# Fitting a minibinder to ribonuclease P protein

How can a helical binder cover exposed aromatic and aliphatic side chains while also satisfying nearby charges and backbone hydrogen-bonding groups? An 86-residue minibinder faces this problem on the ribonuclease P protein component from Leptotrichiaceae. All structures and binding outcomes here are computed predictions, not experimental findings.

Target sequence: METIKKSEVFSVIYNKGEKIHTKYTLIFKYIYTPTFGFVASKKIGNAVVRNRLKRIFREVVRLNMNKFSPYCAYVIVAKKTCSQDFETLKYEKIEKDILLGLKRHEKNFNKDNKNISKSHKK

Starting binder: SQTLINIKKIIGKFHSRFEAVSTPKQKIQPAKDAIKELKKYKKTEFGKLVDSLVKLTKKLIKELKAKDDKKIDKTVDEIVDTARNN

Modelled complex:
């Protein structure tokens, strides 16, 4: 799994990427080489909290790579709800949340782009 | 379809190479490479998409040579949006 290393790449994805809202994350998705960014701002918590969340997000991606587009970059940003629910928030809950968000987004995208002569996913 | 995935991979590679260099002159080669790769899929069910992407990317090359930064940014957005919306 390749990670995003340049601030310019983050800026492009943040400004022009598709936004996927989940309970615990805001996910930016953009056509690019497959790379990943994981973000938890200081408003989410201290370094221990932020590093744990970023580690969980990284593991969700690593274990579910086939659920992510092979032609997109993603940035996964922790929402304030992570801080609110932190004591009960475990890998499995975040994994389910992210995967459901991706599934809903793909479904809505296909619906919006569907026409009579075509059957398309993304 | 795998063909559509491959087309989107070409645009993703183009986009990352485009952003990895800083000058309009340096950005021409990624665009030229993308056109060459896209043409391989012209005689598929996505020929119309390929034609649109090639046309936009040729326009981008003209804008890069003219160093028209505003048009460059707009045309790159159109290329990516065209690939995304299919």
């Amino acid at each position: 799994m390749e990670t995003i290393k340049k601030s310019e790449v983050f800026s492009v994805i943040y400004n022009k990427g598709e936004k996927i809202h989940t309970k615990y994350t805001l996910i930016f998705k953009y056509i690019y080489t497959p790379t990943f960014g994981f973000v938890a701002s200081k408003k989410i918590g201290n370094a221990v909290v932020r590093n744990r969340l970023k580690r969980i997000f990284r593991e969700v991606v690593r274990l579910n790579m086939n659920k992510f587009s092979p032609y997109c970059a993603y940035v996964i940003v922790a929402k304030k709800t992570c801080s609110q629910d932190f004591e009960t928030l475990k890998y499995e809950k975040i994994e389910k949340d992210i995967l459901l968000g991706l599934k809903r987004h793909e479904k809505n995208f296909n619906k919006d782009n569907k026409n009579i002569s075509k059957s398309h996913k993304k | 379809s795998q063909t559509l995935i491959n087309i989107k991979k070409i645009i993703g590679k183009f986009h990352s190479r485009f952003e990895a260099v800083s000058t309009p002159k340096q950005k021409i080669q990624p665009a030229k490479d993308a056109i060459k790769e896209l043409k391989k899929y012209k005689k598929t069910e996505f020929g119309k998409l390929v034609d649109s992407l090639v046309k936009l990317t040729k326009k981008l090359i003209k804008e890069l040579k003219a160093k028209d930064d505003k048009k460059i940014d707009k045309t790159v957005d159109e290329i990516v949006d065209t690939a995304r919306n299919n």

Binder helix 1 lies against target strand residues Y30, I31 and Y32 and loop residues T33, P70 and Y71. Helix 4 meets target K16, E18, Y30, I31 and F109. Each trial alters the parent sequence, meaning the best design so far.

## Trial 1: E19F

Problem: Is it correct that E19F outperforms the parent sequence in predicted binding?

Solution: Incorrect; it falls far short. Binder E19, in helix 1, rests against target Y32. Phenylalanine replaces its charge with a ring, but the variant has no reliable placement to explain the loss.

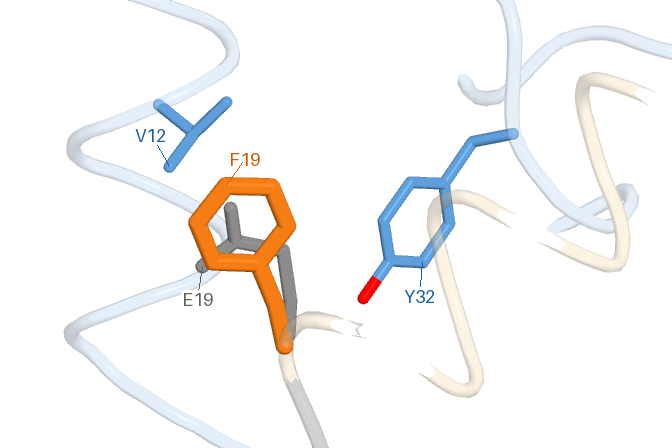
E19F overlaid on the earlier pose near target V12 and Y32, with the old side chain gray, the new orange and target residues blue. Each close-up shows one of several predicted models, with close polar atoms joined by dashes; the text follows the consensus of the predictions, so the two can differ.

## Trial 2: K8L/H15I

Problem: True or false: K8L/H15I would favor predicted binding.

Solution: False; it disfavors it. In helix 1, K8 contacts target Y71, while H15 lies against target Y30 and Y32 and hydrogen-bonds to the I31 backbone. Isoleucine's side chain cannot make that bond, a plausible cost, though the pose is uncertain and neither change is isolated.

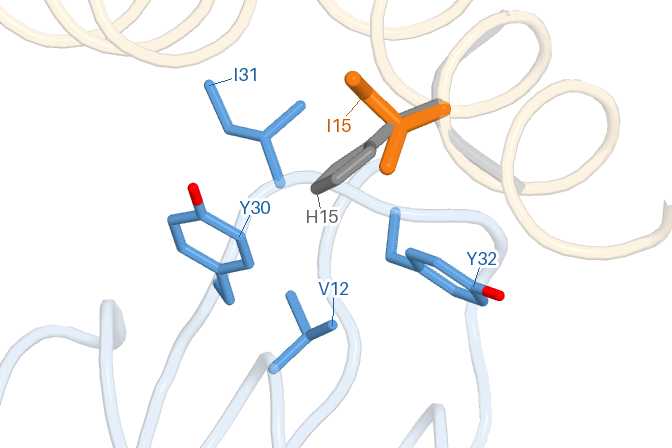
H15I overlaid on the earlier pose, with target V12, Y30, I31 and Y32.

## Trial 3: K8L/N85R

Problem: Suppose someone swaps in K8L/N85R. Is that an upgrade?

Solution: Yes, a predicted upgrade, and this becomes the parent sequence. Binder L8 keeps the contact with target Y71, whose ring may suit an uncharged, greasy neighbor. In helix 4, N85 grazes target F109 and N113, and R85 only N113. Neither change earns separate credit.

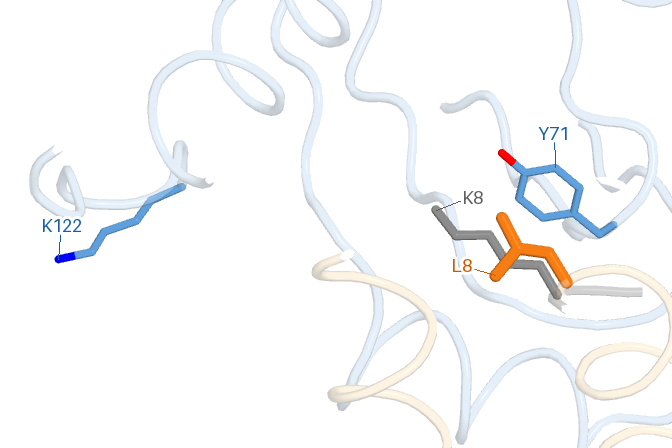
K8L with target Y71 and K122.

## Trial 4: R85K

Problem: Is it correct that R85K outperforms the parent sequence?

Solution: Incorrect; predicted binding is on par, and binder R85 stays. Both positive side chains merely brush target N113, so little seems to be at stake.

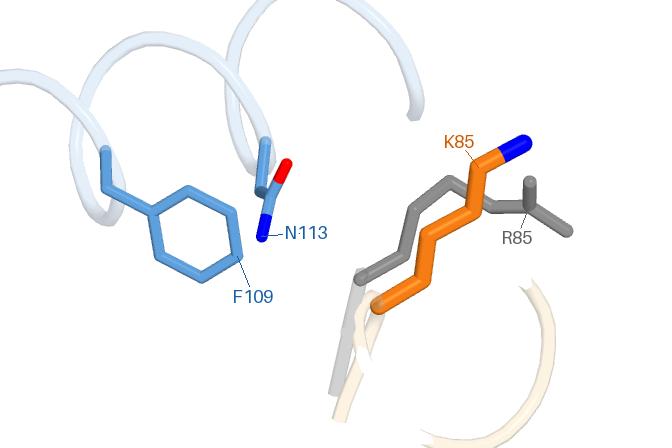
R85K with target F109 and N113.

## Trial 5: I5M

Problem: True or false: I5M would favor binding.

Solution: False; modelled binding worsens. In helix 1, I5 sits against target Y71, whereas methionine meets P70 instead. The branched, less flexible isoleucine may fit the ring better.

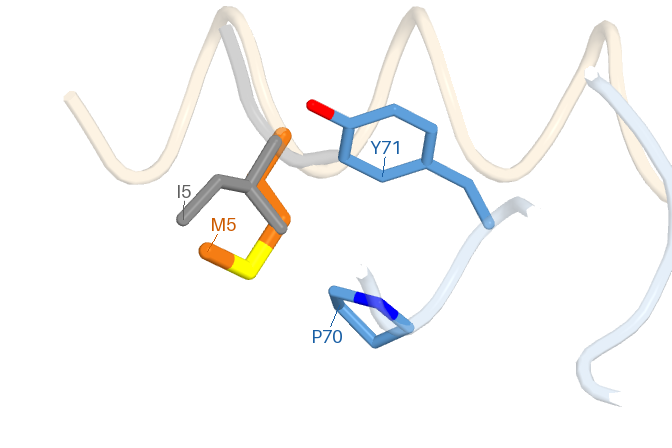
I5M with target P70 and Y71.

## Trial 6: L8G/E19D

Problem: Would swapping in L8G/E19D be an upgrade?

Solution: No, a large predicted downgrade, with no dependable pose. Glycine removes the side chain touching target Y71 and may loosen helix 1, while aspartate shortens the reach toward target Y32. Either could be responsible.

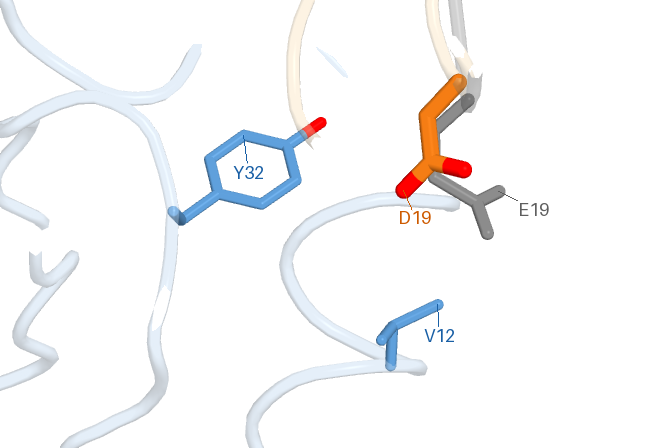
E19D with target V12 and Y32.

## Trial 7: G12Y

Problem: Is it correct that G12Y improves on the parent sequence?

Solution: Incorrect; predicted binding is far worse. Binder G12, in helix 1, lightly touches target I31, Y32, T33 and Y71. The variant cannot be placed confidently, but tyrosine probably lacks room where the chains approach so closely.

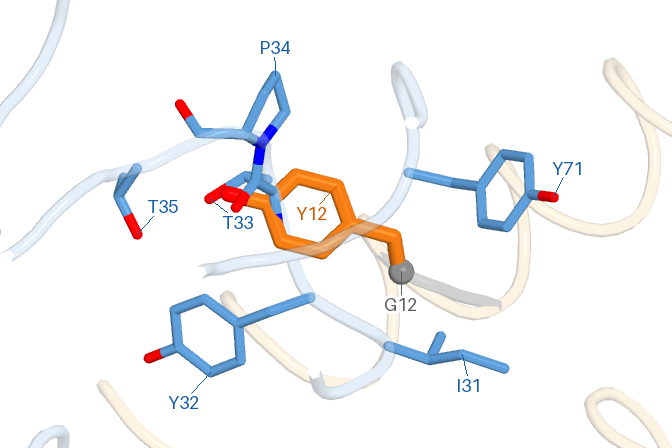
G12Y overlaid on the earlier pose, with target I31 through T35 and Y71.

## Trial 8: L8W

Problem: True or false: L8W would favor binding.

Solution: False; it strongly disfavors predicted binding. Leucine's packing against target Y71 gives way to an uncertain arrangement. Although aromatic rings can stack, tryptophan may be too bulky here.

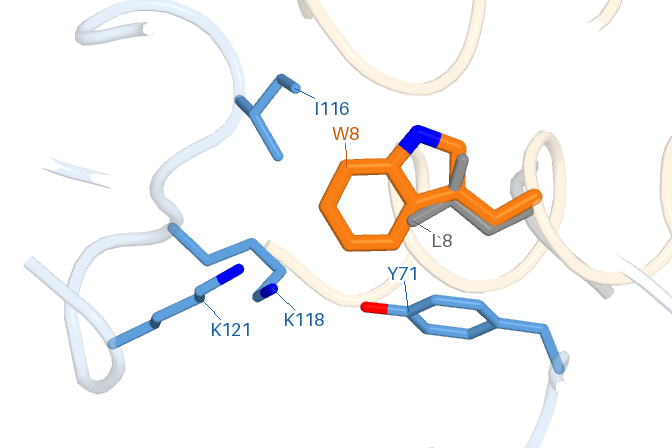
L8W with target Y71, I116, K118 and K121.

## Trial 9: E19F

Problem: Suppose E19F now joins K8L/N85R. Is that an upgrade?

Solution: Yes, a large predicted upgrade, giving the new parent sequence. Where E19 meets target Y32, F19 nestles against target V12, K16 and Y30, plausibly burying nonpolar surface. Binder D73, in helix 4, also gains a salt bridge to target K16.

The same change fares badly in trial 1, so its value depends on the background. Perhaps K8L/N85R steadies the binder enough for the ring to find this patch.

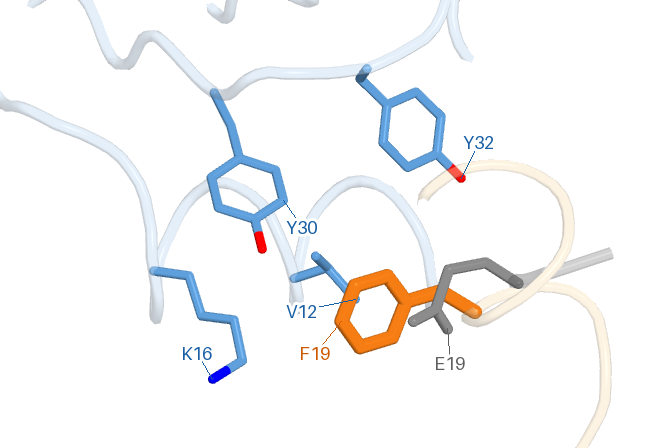
E19F with target V12, K16, Y30 and Y32.

## Trial 10: R84N

Problem: Is it correct that R84N outperforms the parent sequence?

Solution: Incorrect; computed binding is far poorer, and the pose is unresolved. In helix 4, R84 lies against target E18 and F109 and forms a salt bridge with E18. Asparagine may be too short to reach them.

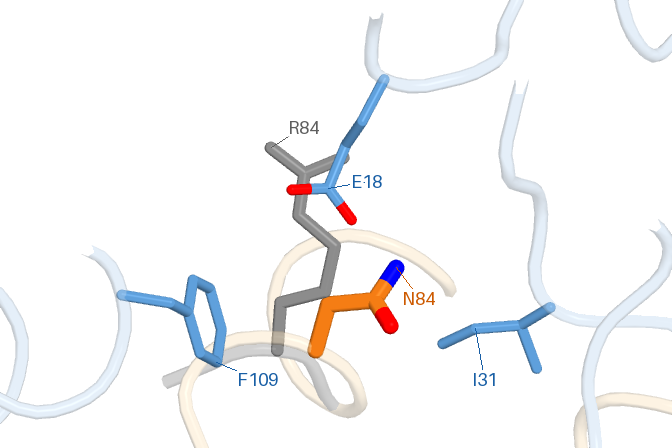
R84N overlaid on the earlier pose, with target E18, I31 and F109.

## Trial 11: K9L/R84M

Problem: True or false: K9L/R84M would favor binding.

Solution: False; predicted binding drops sharply, leaving no trustworthy placement. Methionine cannot replace arginine's salt bridge to target E18. However, K9 in helix 1 contacts target P70, so its replacement may also matter.

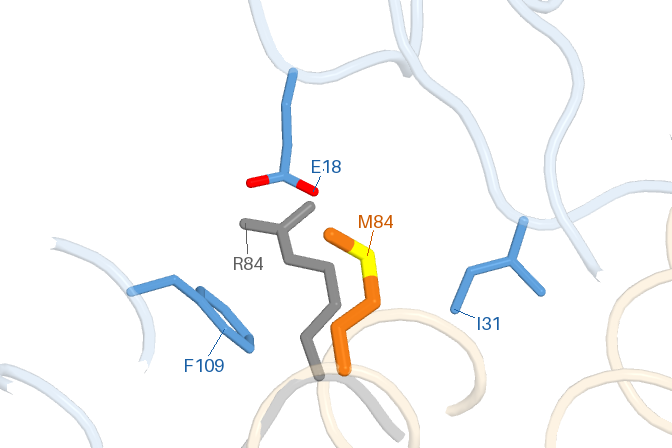
R84M overlaid on the earlier pose, with target E18, I31 and F109.

## Trial 12: L8Y

Problem: Suppose someone introduces L8Y. Is that an upgrade?

Solution: No, a large predicted downgrade. Binder L8 fits against target Y71, while the tyrosine variant finds no convincing pose. As with tryptophan, a large ring seems unsuitable.

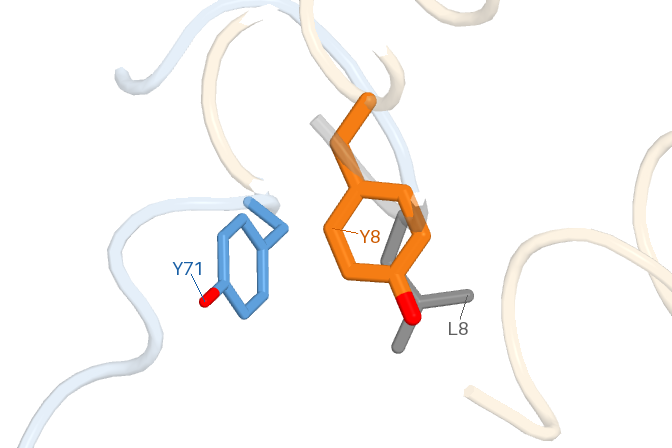
L8Y with target Y71.

## Trial 13: L8E/D77W

Problem: Is it correct that L8E/D77W beats the parent sequence?

Solution: Incorrect; modelled binding is far worse and the placement unclear. Glutamate brings charge to the contact with target Y71, and tryptophan removes the salt bridge from D77, in helix 4, to target K16. Both could contribute.

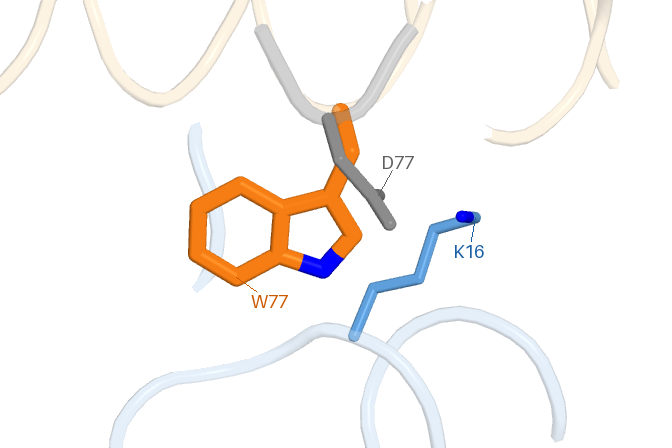
D77W overlaid on the earlier pose, with target K16.

## Trial 14: L8V/R84H

Problem: True or false: L8V/R84H would favor binding.

Solution: False; predicted binding suffers greatly. Valine may fall short of target Y71, and histidine, shorter than arginine and mostly neutral, may pair poorly with target E18. With paired changes and no reliable pose, the cause stays open.

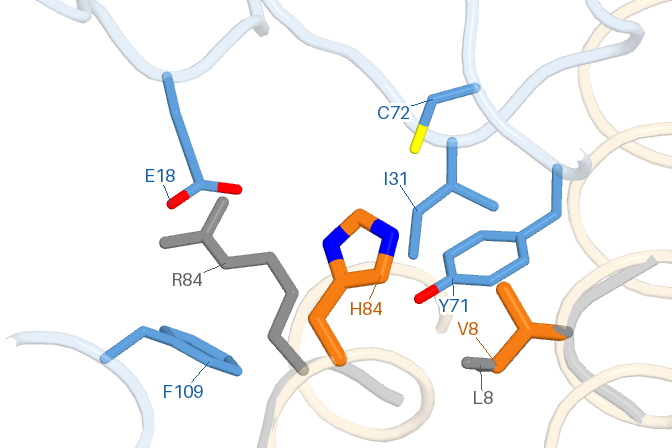
L8V/R84H overlaid on the earlier pose, with target E18, I31, Y71, C72 and F109.

## Trial 15: R84Q

Problem: Would swapping in R84Q be an upgrade?

Solution: No, the prediction is more of a wash, and binder R84 stays. Glutamine trades the salt bridge with target E18 for a hydrogen bond, still touches target F109 and adds a backbone hydrogen bond to target N113. A sufficiently long polar side chain apparently serves without a charge.

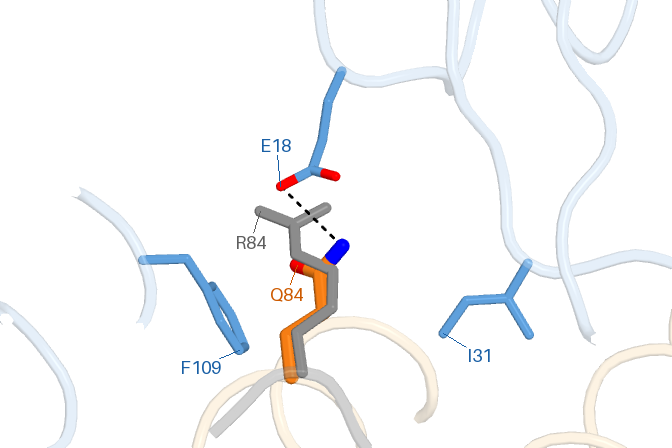
R84Q with target E18, I31 and F109.

## Trial 16: L8Y/F19L

Problem: Is it correct that L8Y/F19L outperforms the parent sequence?

Solution: Incorrect; predicted binding is far weaker. Binder Y8 still meets target Y71, while L19 keeps target V12 but exchanges K16 and Y30 for Y32. Binder G12 loses its backbone hydrogen bond to target T33, suggesting that helix 1 shifts.

New contacts do not compensate: binder A20 makes a backbone hydrogen bond to target K6, and binder D77 and V80 press against target K16 and I31, respectively. Since L8Y alone is damaging, the effect of F19L is unclear.

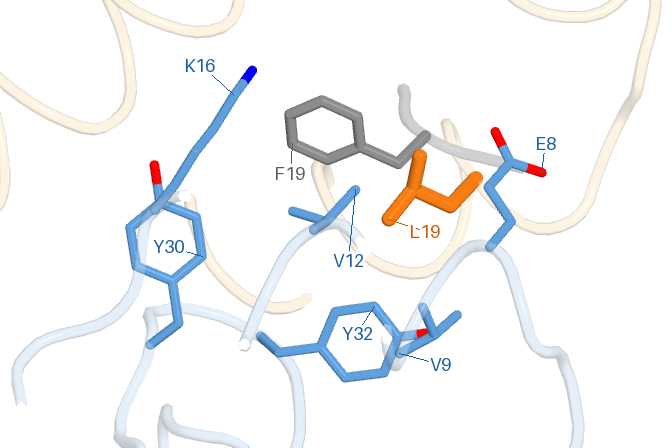
F19L with target V12, K16, Y30 and Y32.

## Trial 17: S16R/F19N

Problem: True or false: S16R/F19N would favor binding.

Solution: False; computed binding is much worse, with no settled pose. In helix 1, the small S16 adjoins target Y32 and T33, which arginine may crowd. Asparagine removes the ring covering target V12, K16 and Y30. Either change could explain the loss.

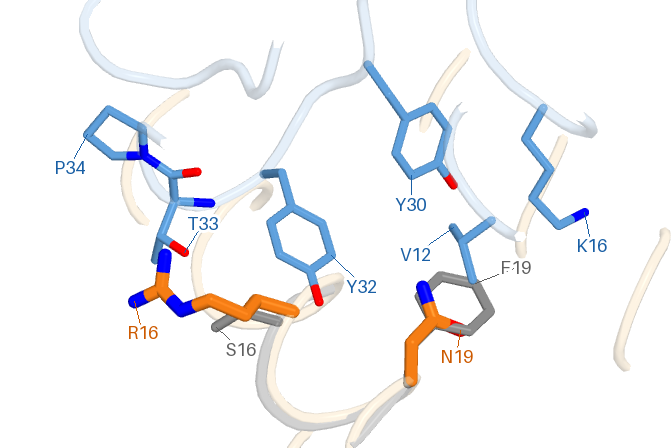
S16R/F19N with target V12, K16, Y30, Y32 and T33.

## Trial 18: K13F/R85Y

Problem: Suppose someone swaps in K13F/R85Y. Is that an upgrade?

Solution: No, a predicted wash, so the parent sequence stands. In helix 1, F13 rests on target T33, which K13 only skims. Binder Y85 meets target F109 and N113, whereas R85 has no consistent partner. These added contacts bring no evident benefit, and they do not reveal why.

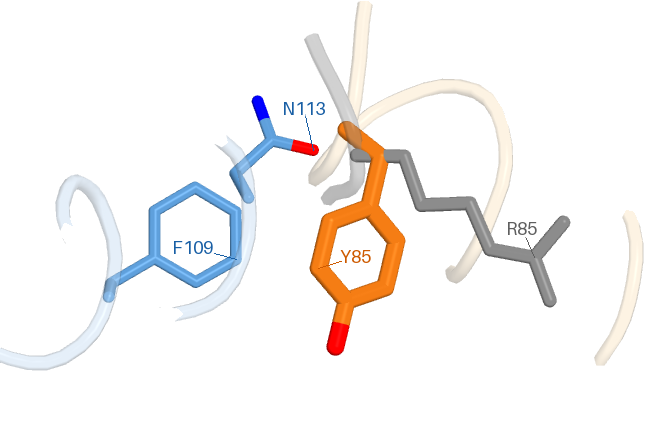
R85Y with target F109 and N113.

## What this target wants

The best design carries K8L/E19F/N85R. Its interface is confidently modelled, and its predicted binding is far better than the starting binder's.

Final sequence: SQTLINILKIIGKFHSRFFAVSTPKQKIQPAKDAIKELKKYKKTEFGKLVDSLVKLTKKLIKELKAKDDKKIDKTVDEIVDTARRN

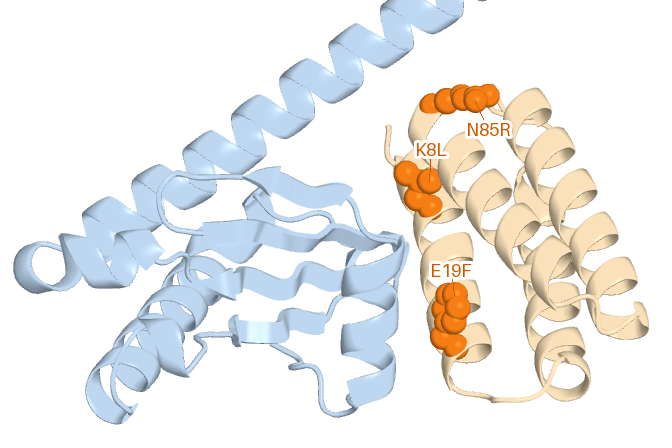
The final complex, with the target pale blue, the binder pale orange and side chains differing from the start as orange spheres.

In binder helix 1, the predictions favor aliphatic I5 and L8 against target Y71, and F19 against target V12, K16 and Y30, with K8L/N85R present. Between them, tiny G12 and polar H15 hydrogen-bond to the target backbone at T33 and I31. Binder K9, I11 and S16 add packing, though none is tested alone.

In helix 4, the favored design pairs acidic D73 and D77 with target K16 and sets V80 against target Y30. Binder position 84 suits a long polar side chain, arginine or glutamine, that reaches target E18 and F109. Positions 13 and 85 appear tolerant.

The predictions argue against methionine at binder position 5, large rings at 8 or 12, and asparagine at 84. They also favor retesting a rejected change once the surrounding sequence has altered.